Let's begin with the surface our binder covers on an EthD domain-containing protein from Fusarium. It is mostly helical, with a strand and a loop alongside, and it mixes hydrophobic side chains with charged ones.

Here is the target: MAQVLVVYPSGPSFDMDYYLKTHMPLVASKWGPLGLKNYKILNFQEGAPYQVQATLEWESVEVFDKAAANEVAKEIFGDIKNFYNGEPMLLKGPVVAHESVSSS

And here is our starting minibinder, 75 residues long: SNSTLDFLINLAANEDFKNYKPPKWERNFLKDVMRSLIRKAFKEAESEEEKELIKEARKEFEEMFRRLDEEEKLQ

Predicted complex (target, then binder):
């Protein structure tokens, strides 16, 4: 299992409505068939060095690498200018631990 | 079999990918993606013939990224 983090530095304008209603559905439609399992969107607290993060769940880093090199990724990355005036950071890696913590 | 090598060979032959001109942030990300795939292909390689094909694909991608970096400097 792997996660890909798409992180948007603070400062440039970010259109969250477009991101949630247009961009992320586009991502799901293009990368879903190629192995994207789910995503979560984090809206950072005011004052953080980053304003938004998408956490994308993938079966493996290799599956993501192939999807990122697929021609459909061109449409996904090319859409970023429609909601964000800066440059995102993309980070990826295998999940090496996932534990539930419960106290009831 | 070496499904990662098959993917790389098909990608290197793809004219749309060869003509793609991404911005610098995306290009740097793609370089990392390609290096990861090349490394995976070498781990999967079962013959010297496969290793030579991987080296050829790596050379093609490195030349593509070098060209794109040079084109950016001219802008």
């Amino acid at each position: 299992m792997a996660q890909v983090l798409v992180v948007y530095p603070s400062g440039p304008s970010f259109d969250m409505d477009y991101y949630l209603k247009t961009h992320m559905p586009l991502v799901a439609s293009k990368w879903g068939p190629l192995g994207l399992k789910n995503y979560k969107i984090l809206n950072f607290q005011e004052g953080a060095p980053y304003q938004v993060q998408a956490t994308l769940e993938w079966e493996s880093v290799e599956v993501f690498d192939k999807a990122a090199a697929n021609e459909v990724a061109k449409e996904i990355f090319g859409d970023i200018k429609n909601f964000y005036n800066g440059e995102p950071m993309l980070l990826k890696g295998p999940v090496v631990a996932h534990e539930s913590v419960s106290s009831s | 079999s070496n499904s990662t090598l098959d993917f790389l060979i098909n990608l290197a032959a793809n004219e749309d990918f060869k003509n793609y001109k991404p911005p610098k942030w995306e290009r740097n990300f793609l370089k990392d993606v390609m290096r990861s795939l090349i490394r995976k292909a070498f781990k999967e390689a079962e013959s010297e013939e496969e290793k030579e094909l991987i080296k050829e694909a790596r050379k093609e991608f490195e030349e593509m990224f070098r060209r794109l970096d040079e084109e950016e400097k001219l802008q």

Every structure and binding effect here is computed, not measured in a laboratory.

The binder's third helix lays W25, E26 and F29 against the target's F77, then runs past the acidic target residues D65 and E62. From the binder's first helix, F7 rests on target K66 and A69. Each mutant is made from the best design so far, which I'll call the parent.

## Mutant 1: D16G/F29Y/L37Y

According to the prediction, D16G/F29Y/L37Y binds far worse than the parent. In the parent, D16 lies near target E71, L37 meets target D65, and F29 nestles among target F64, A68, F77 and L90. The mutant cannot be placed reliably, so we have no new contacts to help divide the blame.

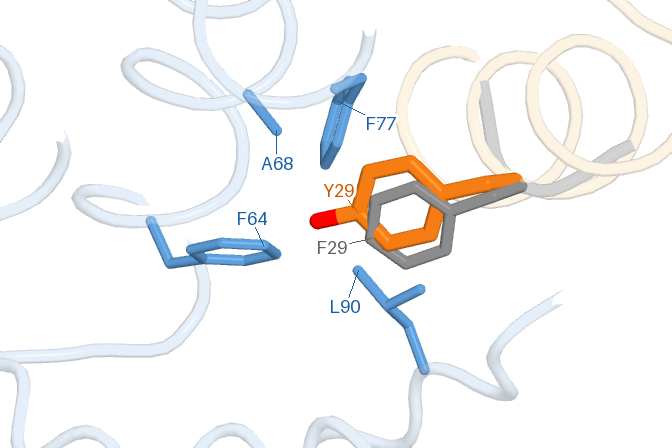
F29Y, overlaid on the parent's pose, with the old side chain gray, the new one orange, and target F64, A68, F77 and L90 blue. Throughout, dashed lines are the polar contacts of just the one model drawn; the text goes by what most predictions agree on, which may be fewer bonds.

## Mutant 2: F7W/F29M/E44Y

Introduced into the parent, F7W/F29M/E44Y produces a predicted loss in binding. The binder's W7 keeps the old contacts, and Y44 finds no stable partner. M29 holds on to target F77 but loses F64, A68 and L90. Thinner hydrophobic packing is a plausible cause, though the swaps aren't separated.

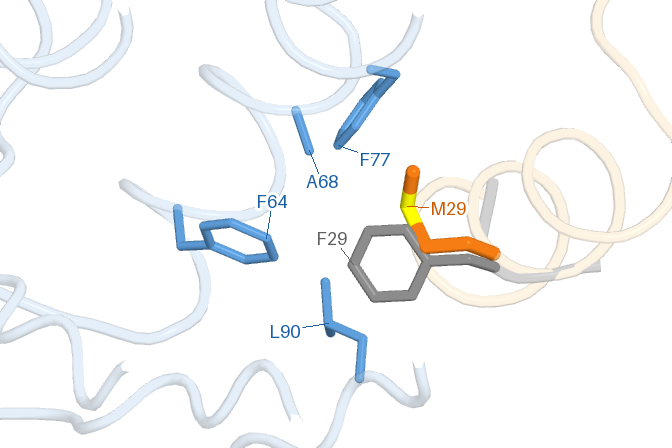
F29M beside target F64, A68, F77 and L90.

## Mutant 3: F29R

Here's the takeaway for F29R: modelled binding deteriorates sharply. No dependable pose emerges, but this time a single swap is responsible. The target's hydrophobic patch probably cannot compensate arginine for the water its charge would have to shed.

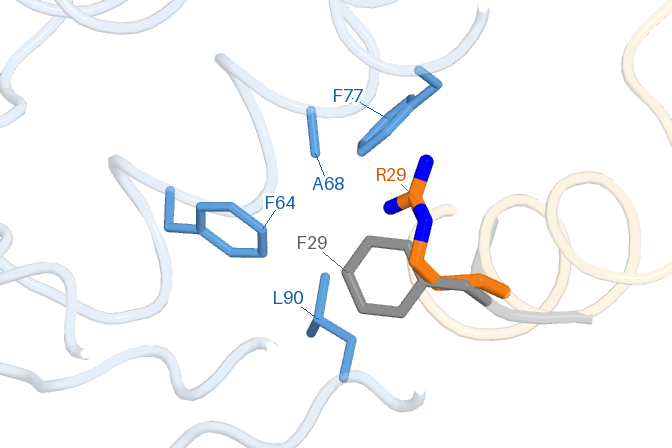
F29R with target F64, A68, F77 and L90.

## Mutant 4: S3Q/D16E/F29Y

The S3Q/D16E/F29Y mutant is predicted to bind far worse than the parent. The parent's S3 only grazes target K66, and D16E preserves a negative charge. Again the placement is uncertain. Both mutants carrying F29Y fare badly, hinting that its hydroxyl suits the patch poorly, but neither tests it alone.

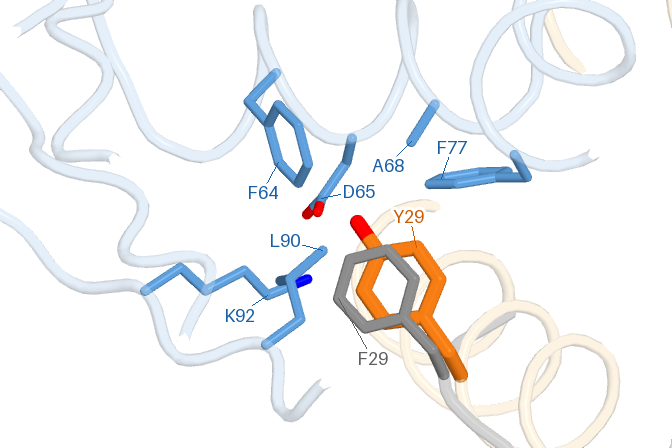
F29Y with target F64, D65, A68, F77, L90 and K92.

## Mutant 5: F7Q/D32Y

Put into the parent, F7Q/D32Y lowers computed binding. The binder's Q7 hydrogen-bonds to the backbone of target K66 but leaves A69. Its Y32 lies against target L90 and K92, replacing a salt bridge to that lysine, while its F29 loses target F64. The new contacts apparently don't repay the losses.

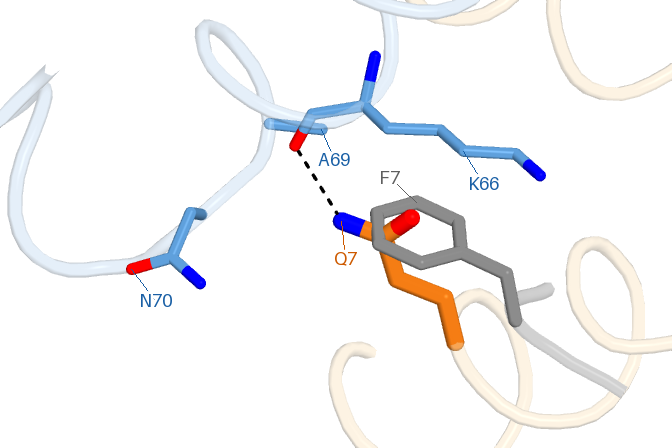
F7Q near target K66, A69 and N70.

## Mutant 6: L37E

The takeaway for L37E is that predicted binding falls steeply. The parent's leucine rests against target D65, with E62 nearby. We have no trustworthy pose for the mutant, but repulsion is a reasonable inference when glutamate arrives among acids.

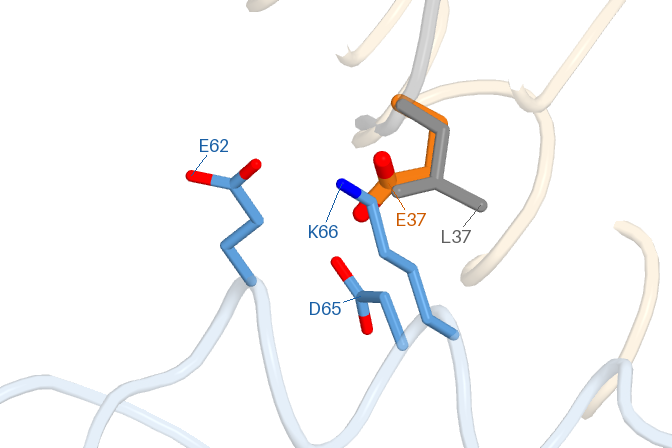
L37E with target E62, D65 and K66.

## Mutant 7: E26I

According to the prediction, E26I binds better than the parent. Both side chains touch target F77, but isoleucine offers that aromatic ring a nonpolar neighbor. This seems to outweigh the contacts lost between binder W25 and target F77, and between binder V33 and target A68. We carry E26I forward.

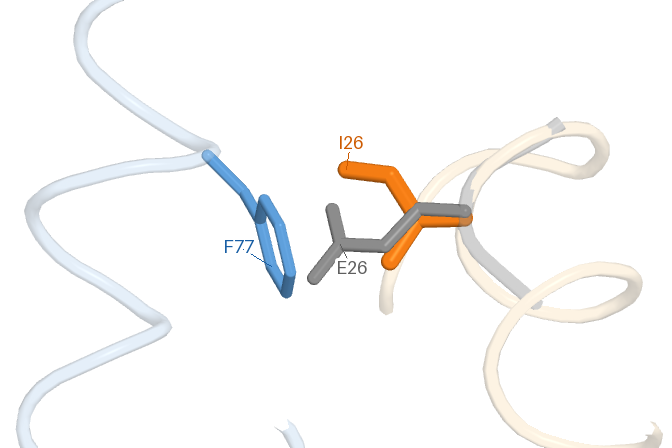
E26I beside target F77.

## Mutant 8: L30A/M34V

Introduced into this new parent, L30A/M34V produces a loss in modelled binding. The binder's L30 and M34 brush target A68 and A69 respectively, and their smaller replacements make no lasting contact. Perhaps those light touches matter, or perhaps the larger residues support the binder's fold.

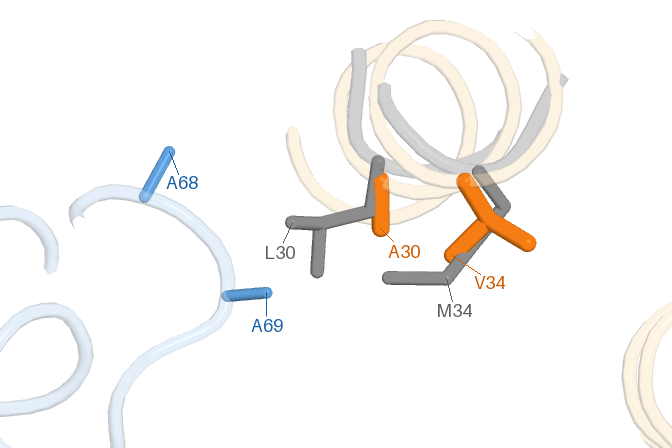
L30A/M34V near target A68 and A69.

## Mutant 9: D6E

Here's the takeaway for D6E: predicted binding holds about steady. Neither acid at this position in the binder's first helix engages the target consistently. We keep the parent.

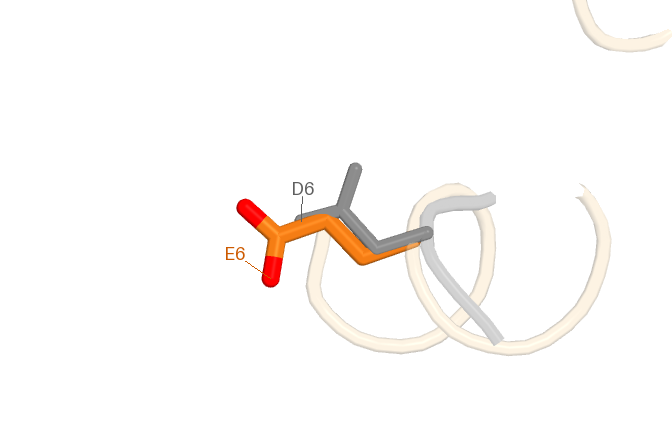
D6E, with no target residue close enough to draw.

## Mutant 10: F7V/D32L

By the prediction, F7V/D32L binds far worse than the parent. The binder's V7 still reaches target K66 but misses A69, and L32 cannot form the salt bridge to target K92. Binder F29 also loses target A68. Either swap could contribute.

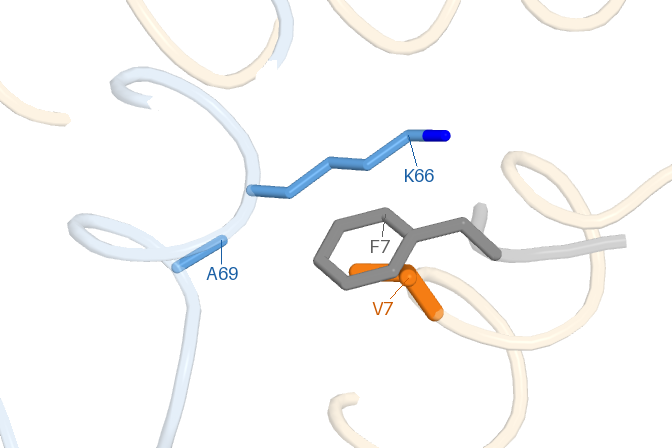
F7V beside target K66 and A69.

## Mutant 11: S3K/F7Y/W25Y

Added to the parent, S3K/F7Y/W25Y weakens computed binding. The binder's K3 has no regular partner, and Y7 trades target A69 for a hydrogen bond to the K66 backbone. Binder Y25 keeps the target's loop residues E87 and P88 but loses I80. Reduced nonpolar contact may be the common thread.

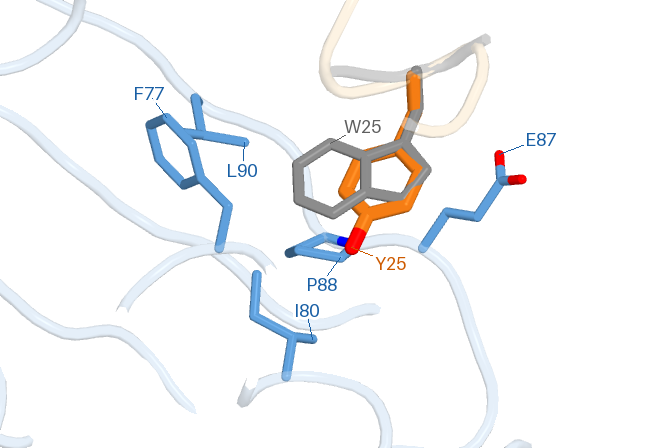
W25Y with target F77, I80, E87, P88 and L90.

## Mutant 12: D32S/E44R

For D32S/E44R, the takeaway is that predicted binding improves. The binder's S32 gives up the salt bridge to target K92. Meanwhile R44 forms one with target E62, where the parent's glutamate has no persistent contact. Matching that acid's charge is an attractive explanation, but the swaps arrive together, and both go forward.

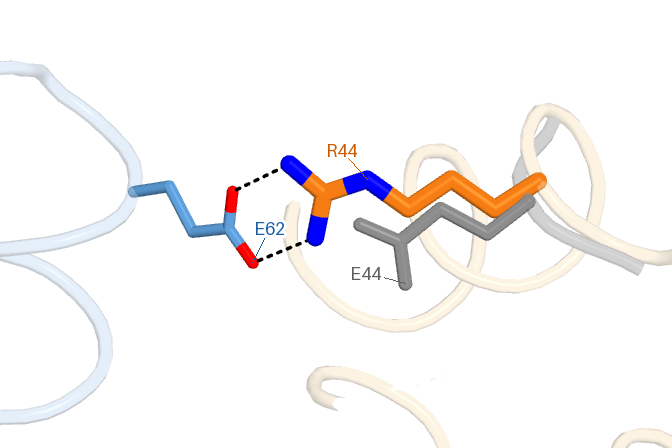
E44R beside target E62.

## Mutant 13: F7E/L30T

The F7E/L30T mutant is expected to bind far worse than the parent. The binder's E7 merely skims target K66 and N70, where phenylalanine covers K66 and A69. Binder positions 29 and 30 both lose target A68. New contacts, including binder L11 on target A69, apparently cannot compensate.

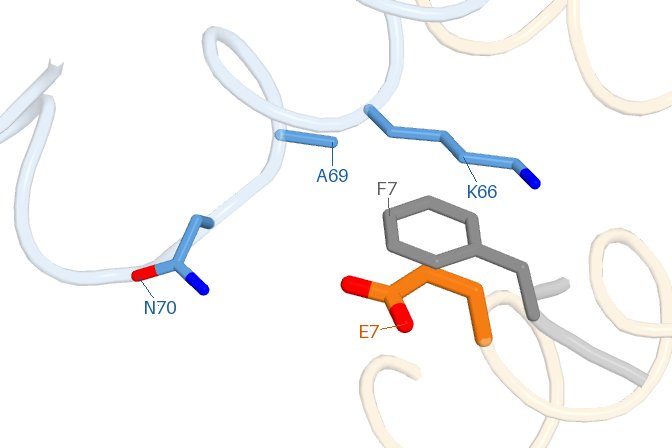
F7E near target K66, A69 and N70.

## Mutant 14: F29N

Introduced into the parent, F29N produces a large predicted loss in binding. Of the contacts with target F64, A68, F77 and L90, only a faint touch on L90 survives. Asparagine is probably too small and polar for this patch.

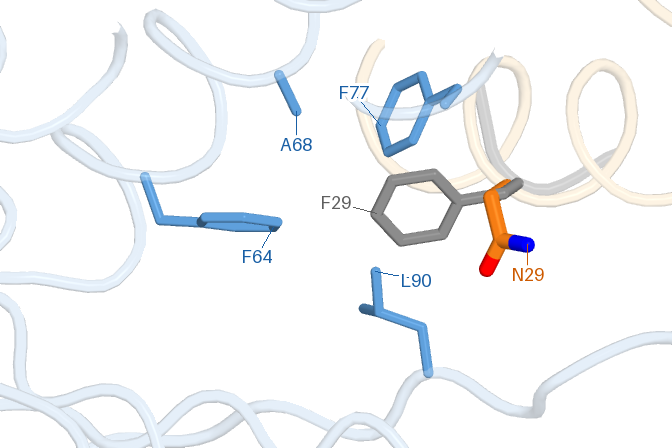
F29N with target F64, A68, F77 and L90.

## Mutant 15: F29I/V33A/K40V

Here's the takeaway for F29I/V33A/K40V: modelled binding improves. The binder's I29 retains target F77 and L90 while releasing F64 and A68. Its A33 stays on target D65, and V40 hardly reaches target E62.

Now look at the neighbors. Binder S32 gains a hydrogen bond to target K92, and binder L37 spreads onto target E62 and K66. Smaller side chains may let the helix settle differently, though we can't credit any one swap. All three join the parent.

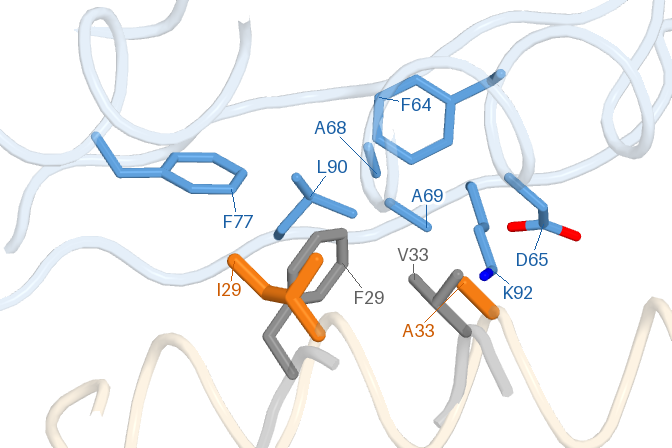
F29I/V33A with target F64, D65, A68, A69, F77, L90 and K92.

## Mutant 16: E71L

According to the prediction, E71L binds much as the parent does. This is the binder's own E71, in its fourth helix, and neither it nor leucine holds a target contact. The swap is left behind.

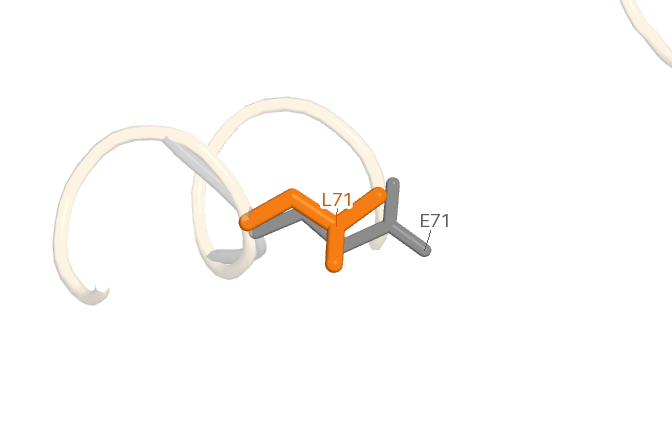
Binder E71L, with no target residue near enough to show.

## Mutant 17: K31R

Put into the parent, K31R produces essentially no change in computed binding. Although it sits in the binder's third helix, neither lysine nor arginine has a steady partner on the target, and the charge is conserved. The parent stays.

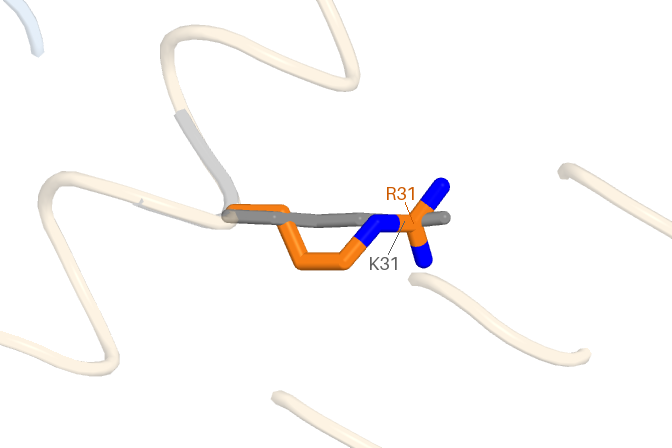
K31R, with no target residue within drawing range.

## Mutant 18: F7L/I26M/A33D

The takeaway for F7L/I26M/A33D is that predicted binding deteriorates badly. The parent's F7 meets target K66 and A69, I26 meets target F77, and A33 meets target D65. Aspartate facing aspartate is a natural suspect, but with three swaps and no reliable placement, that remains a guess.

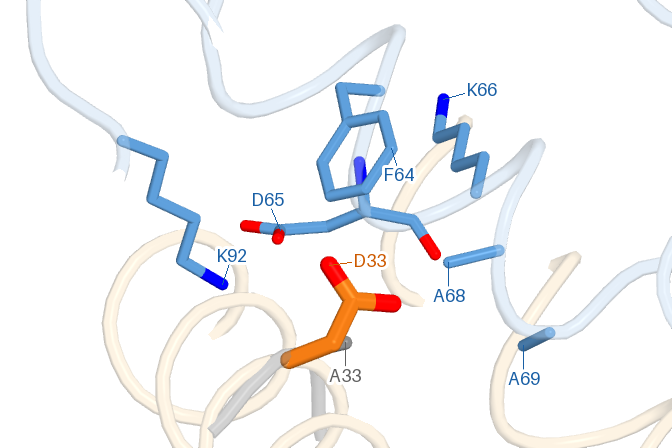
A33D, overlaid on the parent's pose, with target F64, D65, K66, A68, A69 and K92.

## Mutant 19: K55E

The K55E mutant is predicted to bind about as well as the parent. This swap reverses a charge in the binder's fourth helix, where neither side chain maintains contact with the target. We don't carry it forward.

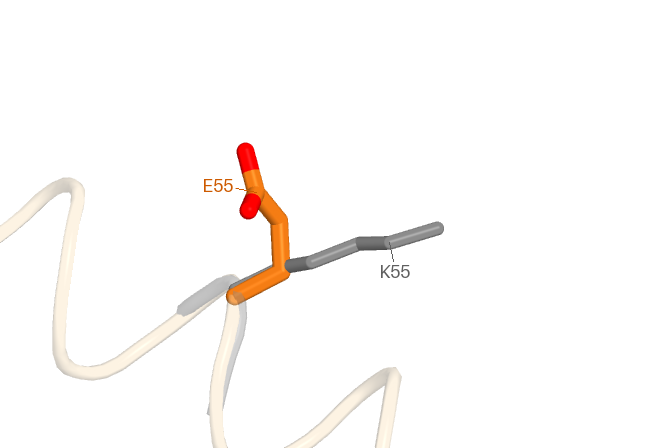
K55E, with no target residue close enough to appear.

## What this target wants

Our best design carries E26I/F29I/D32S/V33A/K40V/E44R and is predicted to bind far better than the start, with a confidently modelled interface.

Here is its sequence: SNSTLDFLINLAANEDFKNYKPPKWIRNILKSAMRSLIRVAFKRAESEEEKELIKEARKEFEEMFRRLDEEEKLQ

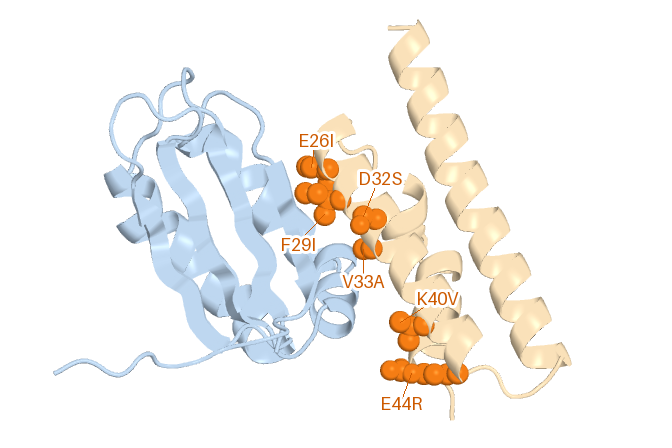
The final complex, with the target pale blue, the binder pale orange, and side chains that differ from the start as orange spheres.

So what do the predictions favor? First, nonpolar side chains over the target's F77, I80 and L90: tryptophan at binder position 25, isoleucine at 26, and isoleucine or phenylalanine at 29. They also favor keeping binder F7 on target K66 and A69, and binder L30 nearby, although those two, like W25, are only ever changed alongside other residues.

Second, around the target's acidic E62 and D65, they favor alanine at binder position 33, leucine at 37, valine at 40 and a positive arginine at 44. A small polar serine at binder position 32 suffices opposite target K92. Remember that the swaps in this group earn their places in combination.

Finally, the predictions argue against charged or strongly polar residues at binder position 29, an acid at 37, and possibly an acid at 33. Swaps that make no target contact leave predicted binding about where it is.